# Reading a nanobody interface on the toxin RelE

The surface this nanobody covers on the addiction module toxin RelE is part helix and part strand, with hydrophobic side chains lying among charged ones. What does such a surface ask of a binder?

Target sequence: MFVLKPTNQFDKDIKLMKKRSAKNINLIKDFLFKLEIDGVSGIDKKHRPHKLVGNYKDNWEAHIKPDLLIIWFEITEEKEIILLRVGTHSDLF

Starting nanobody: QLQLVESGGGLVQAGGSMRLSCAASRNIDDYSMGWHRQAPGKQRELVAKIIAGLELMADSVKGRFTISRDNTKNTVYLQMNSLKVEDTAVYYCAALNVDEGRTYWGQGTQVTVSS

Here is the predicted structure of the unmutated complex.
Amino acid sequence: MFVLKPTNQFDKDIKLMKKRSAKNINLIKDFLFKLEIDGVSGIDKKHRPHKLVGNYKDNWEAHIKPDLLIIWFEITEEKEIILLRVGTHSDLF
Amino acid sequence: QLQLVESGGGLVQAGGSMRLSCAASRNIDDYSMGWHRQAPGKQRELVAKIIAGLELMADSVKGRFTISRDNTKNTVYLQMNSLKVEDTAVYYCAALNVDEGRTYWGQGTQVTVSS
């Protein structure tokens, strides 16, 4: 199992999403539960997880749904996941 | 050291309800708190966890179980409704602080669901 470590920004993203959409919050909960068990290996391929490159080495991005993105950093040897961002394309970019 | 003591387990009929409590020996504000269970002959599995203000829940217990915490009492609860024989297990409270790099476990409380 991995240890999920939310950043301060991730906490803010969650607070904003709670005001917008209970449905999206439920999708985020389901995604995080599976992510905690096996990291990216436990994520259904329908979410199209992919690794970002360059200055964001080891950052993962996935689509919880088409306009709901999550970004995390996985330290596989330490069994740690840093939760960086969650939100719509407009929120993150 | 953080110590965790579970209580509230016992024998219950299928369809019944039970509430587990986990009392911590000190403040738990900085801990990710959760419940795991281990059925006979099976591996310990995550049941529910609170992180980032979210209550994460295993699919097998969604809609039946609720996790909550009361930081003023240093206590975490697992409300279990519509219990099934398959919920029979030893239930463990777990606390994790990432800075300490270790998980603290209680001794467990037995839940037995009879048909």

Every structure and outcome here is computed, and none is measured. Residues are numbered sequentially along each chain, not by an antibody scheme. Each mutant is made from the best design so far, the incumbent, and compared with it. Swaps are always in the binder.

## 1. Ala58→Val

Ala58, in CDR2, rests against target Phe33. What happens when its methyl group becomes a branched side chain?

Prediction: The mutant comes out far behind and is dropped. No reliable pose emerges, so we can only infer that the space beside Phe33 is too tight for valine.

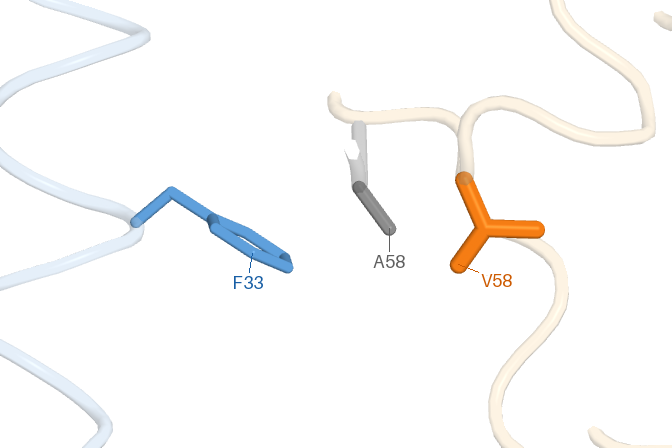
Ala58→Val beside target Phe33, with the old side chain in gray, the new one in orange and the target in blue. The close-ups each come from a single predicted structure, whose polar contacts are dashed; the text goes by what most predictions agree on, which may be fewer bonds.

## 2. Met57→Tyr

Next door, Met57 only grazes target Phe33. How does an aromatic ring fare here?

Prediction: Modelled binding is about unchanged, and methionine stays. Tyrosine also just brushes Phe33, which suggests that this side chain contributes little.

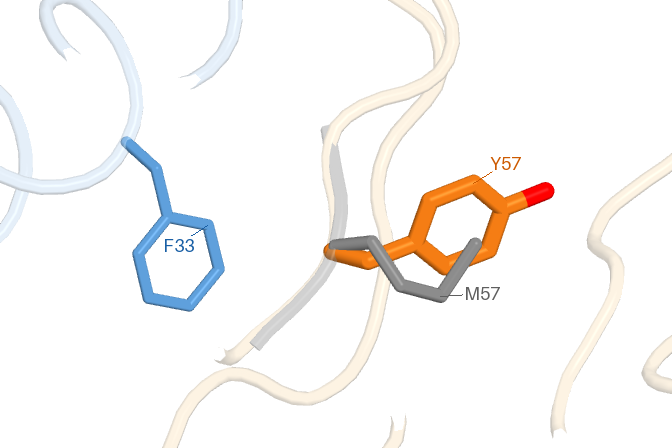
Met57→Tyr with target Phe33.

## 3. Leu54→Gln

Leu54, in CDR2, nestles among target Ile14, Ile25 and Lys29. What does a polar side chain of similar size do?

Prediction: The swap is predicted to weaken binding greatly, so leucine stays. The complex cannot be modelled with confidence, but an amide is probably a poor partner for two isoleucines.

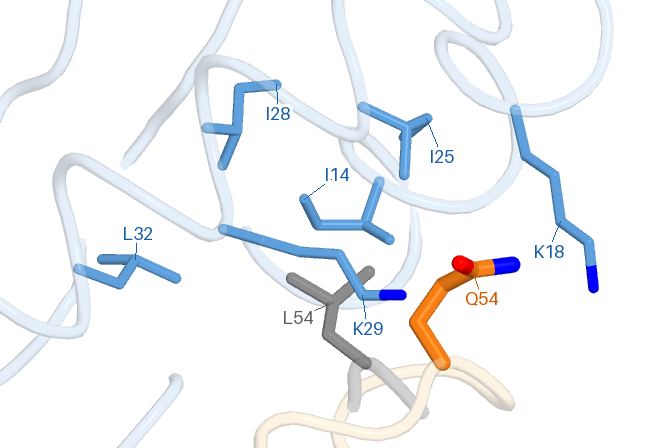
Leu54→Gln among target Ile14, Ile25, Lys29 and their neighbors.

## 4. Glu100→Ser

Glu100, in CDR3, has no lasting contact with the target. What follows from making it small and neutral?

Prediction: This mutant comes out ahead and becomes the incumbent. Serine makes no steady contact either, so the contacts leave the gain unexplained.

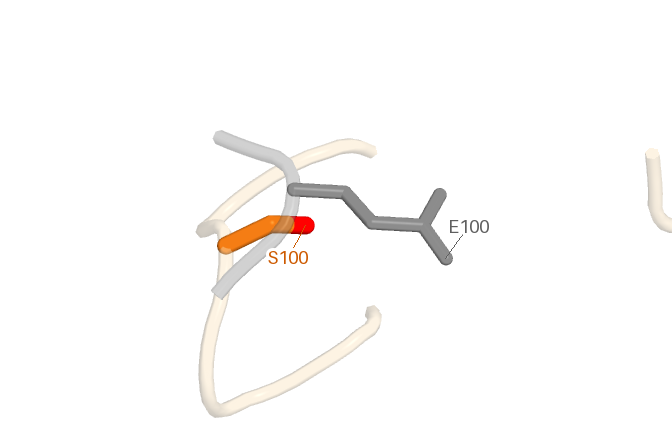
Glu100→Ser, with no target residue near enough to draw.

## 5. Ala52→Ser

Ala52, in CDR2, lies against target Pro6 and Phe10. What does adding a hydroxyl do?

Prediction: Serine is predicted to strengthen binding and is carried forward. It keeps Phe10, gives up Pro6 and forms a hydrogen bond to target Asp11. Elsewhere, binder Asp59 no longer sits near the like-charged target Asp30. The likely benefit is a partner for Asp11 at little cost in bulk.

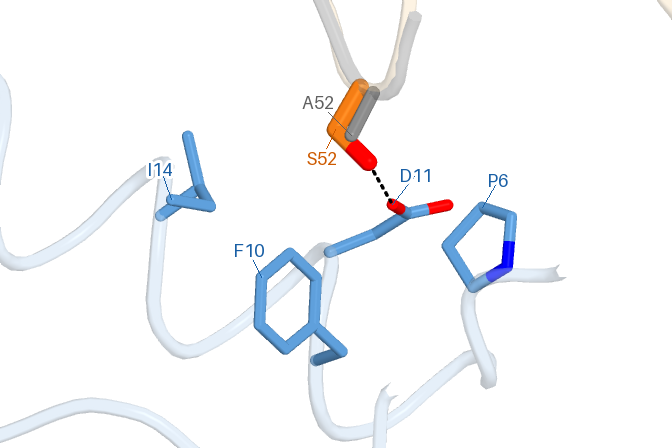
Ala52→Ser with target Pro6, Phe10, Asp11 and Ile14.

## 6. Asn97→His

Asn97, in CDR3, has no consistent partner on the target. How does histidine compare?

Prediction: The two come out about level, and asparagine remains. Histidine finds no steady partner either.

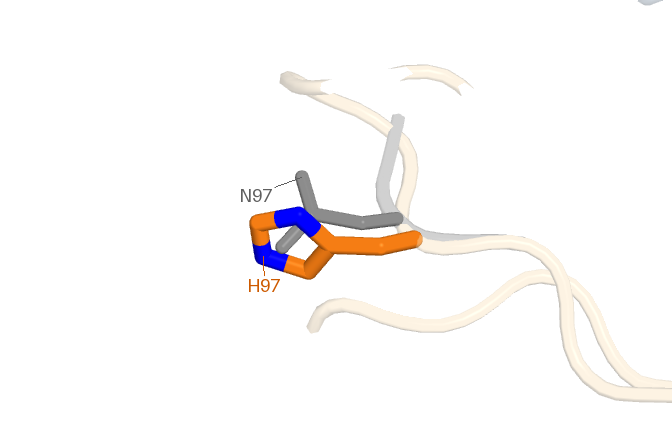
Asn97→His, with no target residue in drawing range.

## 7. Leu96→Ser + Gly101→Ser

In CDR3, Leu96 leans on target Val3, while Gly101 skims target Val3 and Lys5. What do two serines make of this strand?

Prediction: The pair comes out ahead, giving a new incumbent. Ser96 lightly touches target Val3 and Leu4, and Ser101 grazes target Glu80. Binder Ser52 now reaches target Ile14, binder Val98 settles against target Lys5, and binder Glu55 trades its salt bridge with target Lys29 for a backbone hydrogen bond. The nanobody may be seating itself a little differently, but neither swap can take the credit alone.

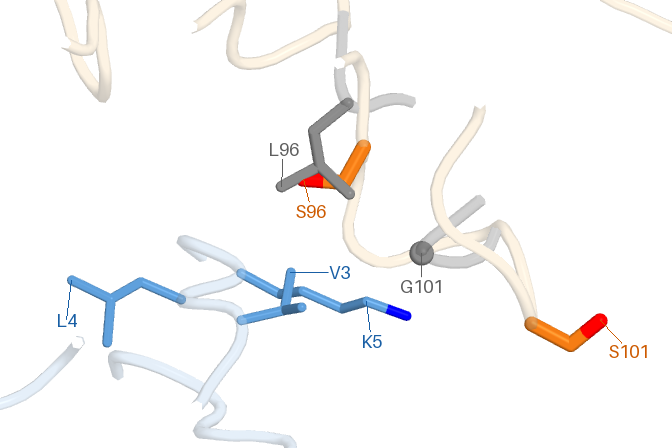
Leu96→Ser + Gly101→Ser with target Val3, Leu4 and Lys5.

## 8. Ser32→Met

Ser32, in CDR1, scarcely reaches target Pro6. What comes of a longer, hydrophobic side chain?

Prediction: Computed binding hardly moves, and the incumbent stands. Met32 lies against target Leu4 and Pro6, and binder Leu46 gains target Ile37. However, the Ile14 contact of binder Ser52 and the backbone bond of binder Glu55 vanish, and binder Asp59 again approaches target Asp30. Gains and losses may cancel.

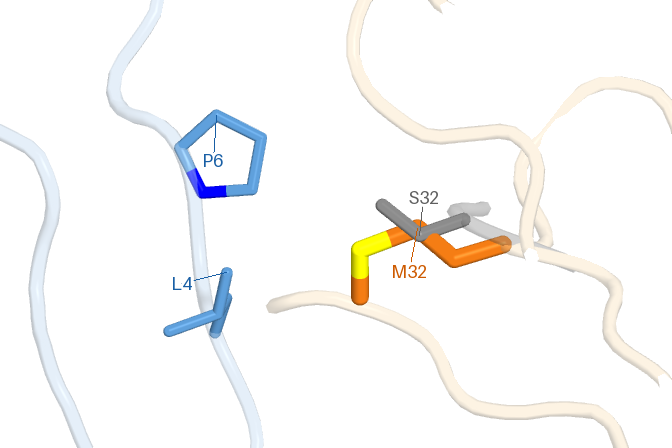
Ser32→Met with target Leu4 and Pro6.

## 9. Ile51→Arg

Ile51, in CDR2, sits on target Leu4 and Pro6. How does a long, positively charged side chain do there?

Prediction: Arginine comes out far behind and is discarded. There is no trustworthy pose to inspect, though both its bulk and its charge plausibly conflict with this nonpolar patch.

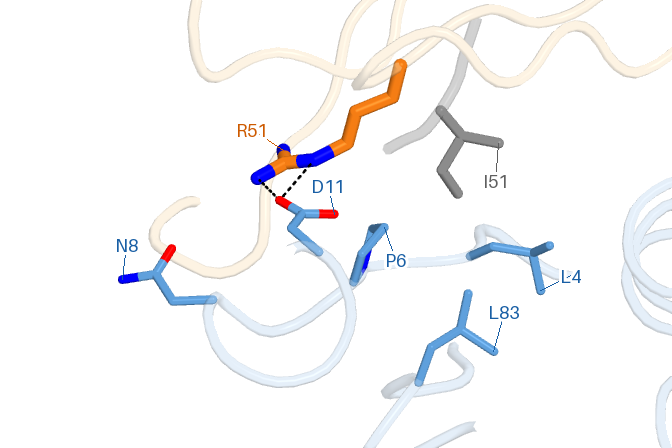
Ile51→Arg with target Leu4, Pro6, Asn8, Asp11 and Leu83.

## 10. Ser52→Asp

Ser52 touches target Phe10 and Ile14 and hydrogen-bonds to target Asp11. What if a carboxylate replaces its hydroxyl?

Prediction: Binding is predicted to weaken sharply, so serine stays. Asp52 presses against target Pro6 and Asp11, bringing two negative charges together. It gains a backbone hydrogen bond to target Lys18, but binder Gly53 and Glu55 lose their backbone bonds to the target, and binder Leu46 leaves target Met1. Repulsion from Asp11 probably unsettles the loop.

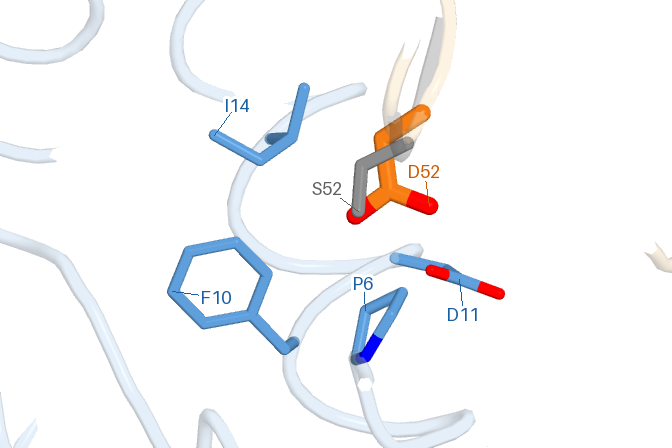
Ser52→Asp with target Pro6, Phe10, Asp11 and Ile14.

## 11. Leu54→Gln

Leu54 still lies among target Ile14, Ile25 and Lys29. How does glutamine fare in the present incumbent?

Prediction: Again it comes out far behind and is dropped. This time there is a pose: Gln54 keeps Ile14 and Lys29 but loses Ile25, while binder Gly53 loses its backbone hydrogen bond to target Lys18. The same result in two backgrounds suggests that this site needs a hydrophobic occupant.

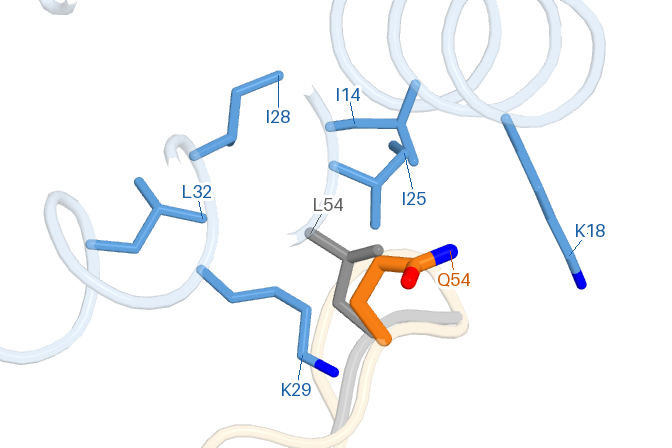
Leu54→Gln with target Ile14, Lys18, Ile25, Ile28, Lys29 and Leu32.

## 12. Leu56→Glu + Val98→Ile

Leu56, in CDR2, covers target Lys29, Leu32 and Phe33, and Val98, in CDR3, meets target Lys5. What happens with a charge at one and an extra carbon at the other?

Prediction: Together the swaps are predicted to weaken binding, and neither is kept. Glu56 holds Lys29 and Phe33 but loses Leu32, while Ile98 keeps Lys5 and adds target Ile82. A carboxylate on a largely hydrophobic helix face is the likelier cause, though this mutant cannot separate the two.

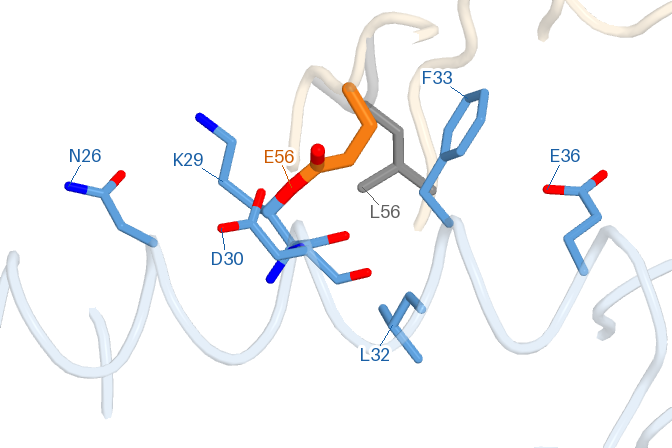
Leu56→Glu with target Lys29, Leu32, Phe33 and nearby residues.

## 13. Asp99→Tyr + Ser101→Gly

In CDR3, Asp99 makes no regular target contact, and Ser101 just brushes target Glu80. What do a tyrosine and a return to glycine bring?

Prediction: The mutant comes out ahead and takes over as incumbent. Tyr99 makes a backbone hydrogen bond to target Lys5, and Gly101 skims target Val3, Lys5 and Glu80. Binder Val98 shifts from Lys5 to target Pro6, binder Glu55 exchanges its backbone bond for the salt bridge with target Lys29, and binder Ser52 lets go of target Ile14. CDR3 may fit the strand better, through either swap or both.

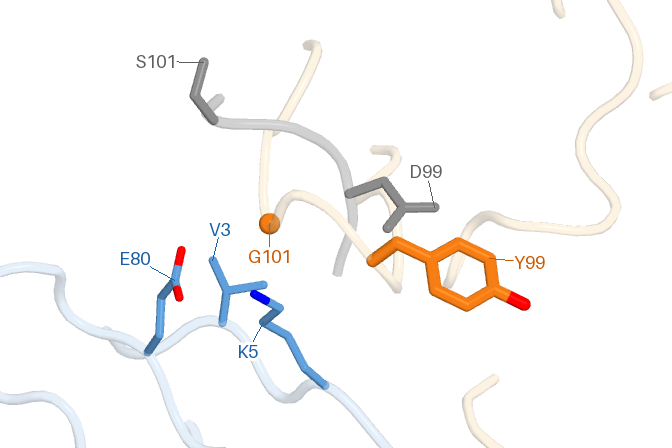
Asp99→Tyr + Ser101→Gly with target Val3, Lys5 and Glu80, the old binder overlaid on the new pose.

## 14. Met57→Tyr + Val98→Ile

Met57 makes glancing contact with target Phe33, and Val98 now rests on target Pro6. What does enlarging both do?

Prediction: The mutant comes out roughly even, leaving the incumbent in place. Both new side chains keep the old contacts. Since Tyr57 alone is also neutral in mutant 2, Ile98 looks tolerated, which adds to the suspicion on Glu56 in mutant 12.

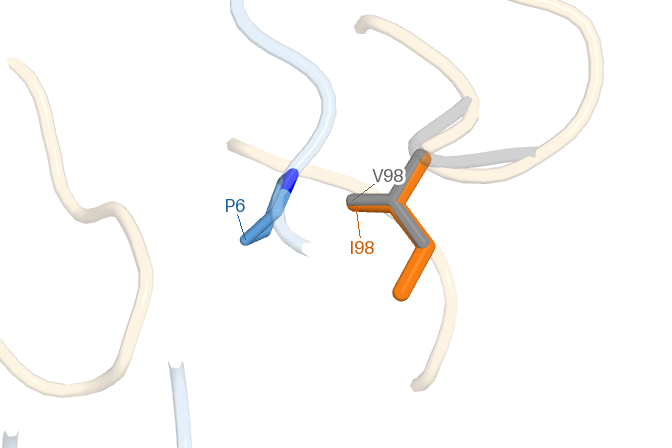
Val98→Ile with target Pro6.

## 15. Ile51→Phe

Ile51 still contacts target Leu4 and Pro6. What if its replacement is hydrophobic and aromatic?

Prediction: Phenylalanine is predicted to weaken binding severely and is not kept. It retains both contacts and reaches target Leu83, but binder Ser52 loses target Phe10. The ring probably crowds its neighbor, and excess size could account for arginine's result too.

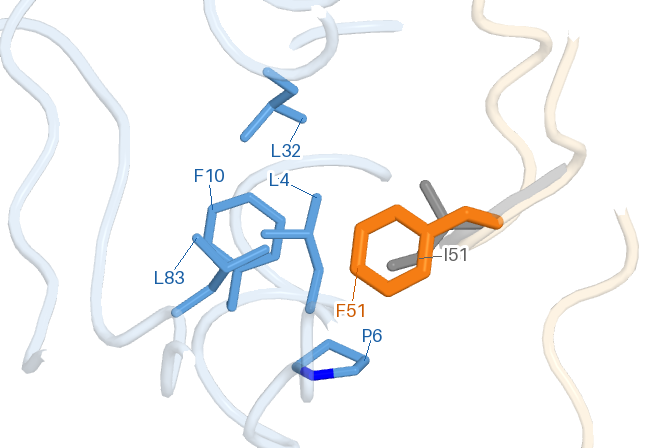
Ile51→Phe with target Leu4, Pro6, Phe10, Leu32 and Leu83.

## 16. Val98→Ala

Val98 lies against target Pro6. What does trimming it to a methyl group do?

Prediction: Alanine comes out behind, so valine stays. Ala98 contacts target Lys5 instead, binder Tyr99 loses its backbone bond to that lysine, and binder Glu55 loses its salt bridge. A branched side chain here, valine or isoleucine, may help position CDR3.

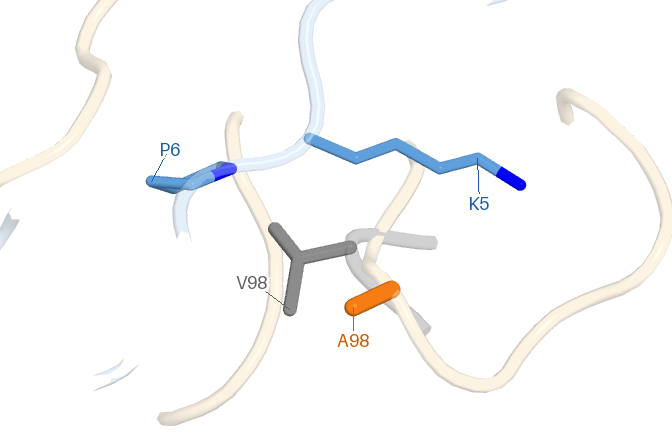
Val98→Ala with target Lys5 and Pro6.

## What does RelE want from a binder?

The best design is mutant 13, which comes out far ahead of the start in the prediction and has a confidently modelled interface. It carries Ala52→Ser + Leu96→Ser + Asp99→Tyr + Glu100→Ser, with position 101 back at glycine.

Final nanobody: QLQLVESGGGLVQAGGSMRLSCAASRNIDDYSMGWHRQAPGKQRELVAKIISGLELMADSVKGRFTISRDNTKNTVYLQMNSLKVEDTAVYYCAASNVYSGRTYWGQGTQVTVSS

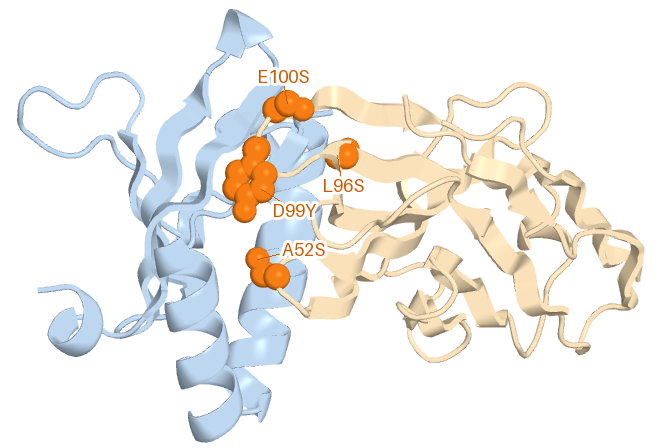
The whole final complex, with the target pale blue, the binder pale orange and the side chains that differ from the start as orange spheres.

CDR2 carries most of the modelled interface. The predictions favor medium-sized aliphatic side chains there: Ile51 on target Leu4 and Pro6, Leu54 between target Ile14 and Ile25, and, less certainly, Leu56 on target Leu32 and Phe33. They favor small residues alongside, with Ala58 against Phe33 and Ser52 offering a hydroxyl to target Asp11.

Around this core, binder Lys49, Glu55 and Lys62 form salt bridges with target Glu36, Lys29 and Asp30 respectively, though no swap tests them. In CDR3, the predictions favor a branched hydrophobic residue at 98 and serine over glutamate at 100. Ser96 and Tyr99 have support only as members of pairs.

The changes to avoid, by these predictions, are extra bulk at binder positions 51 and 58, a negative charge at 52, a polar side chain at 54 and probably 56, and shortening 98 to alanine.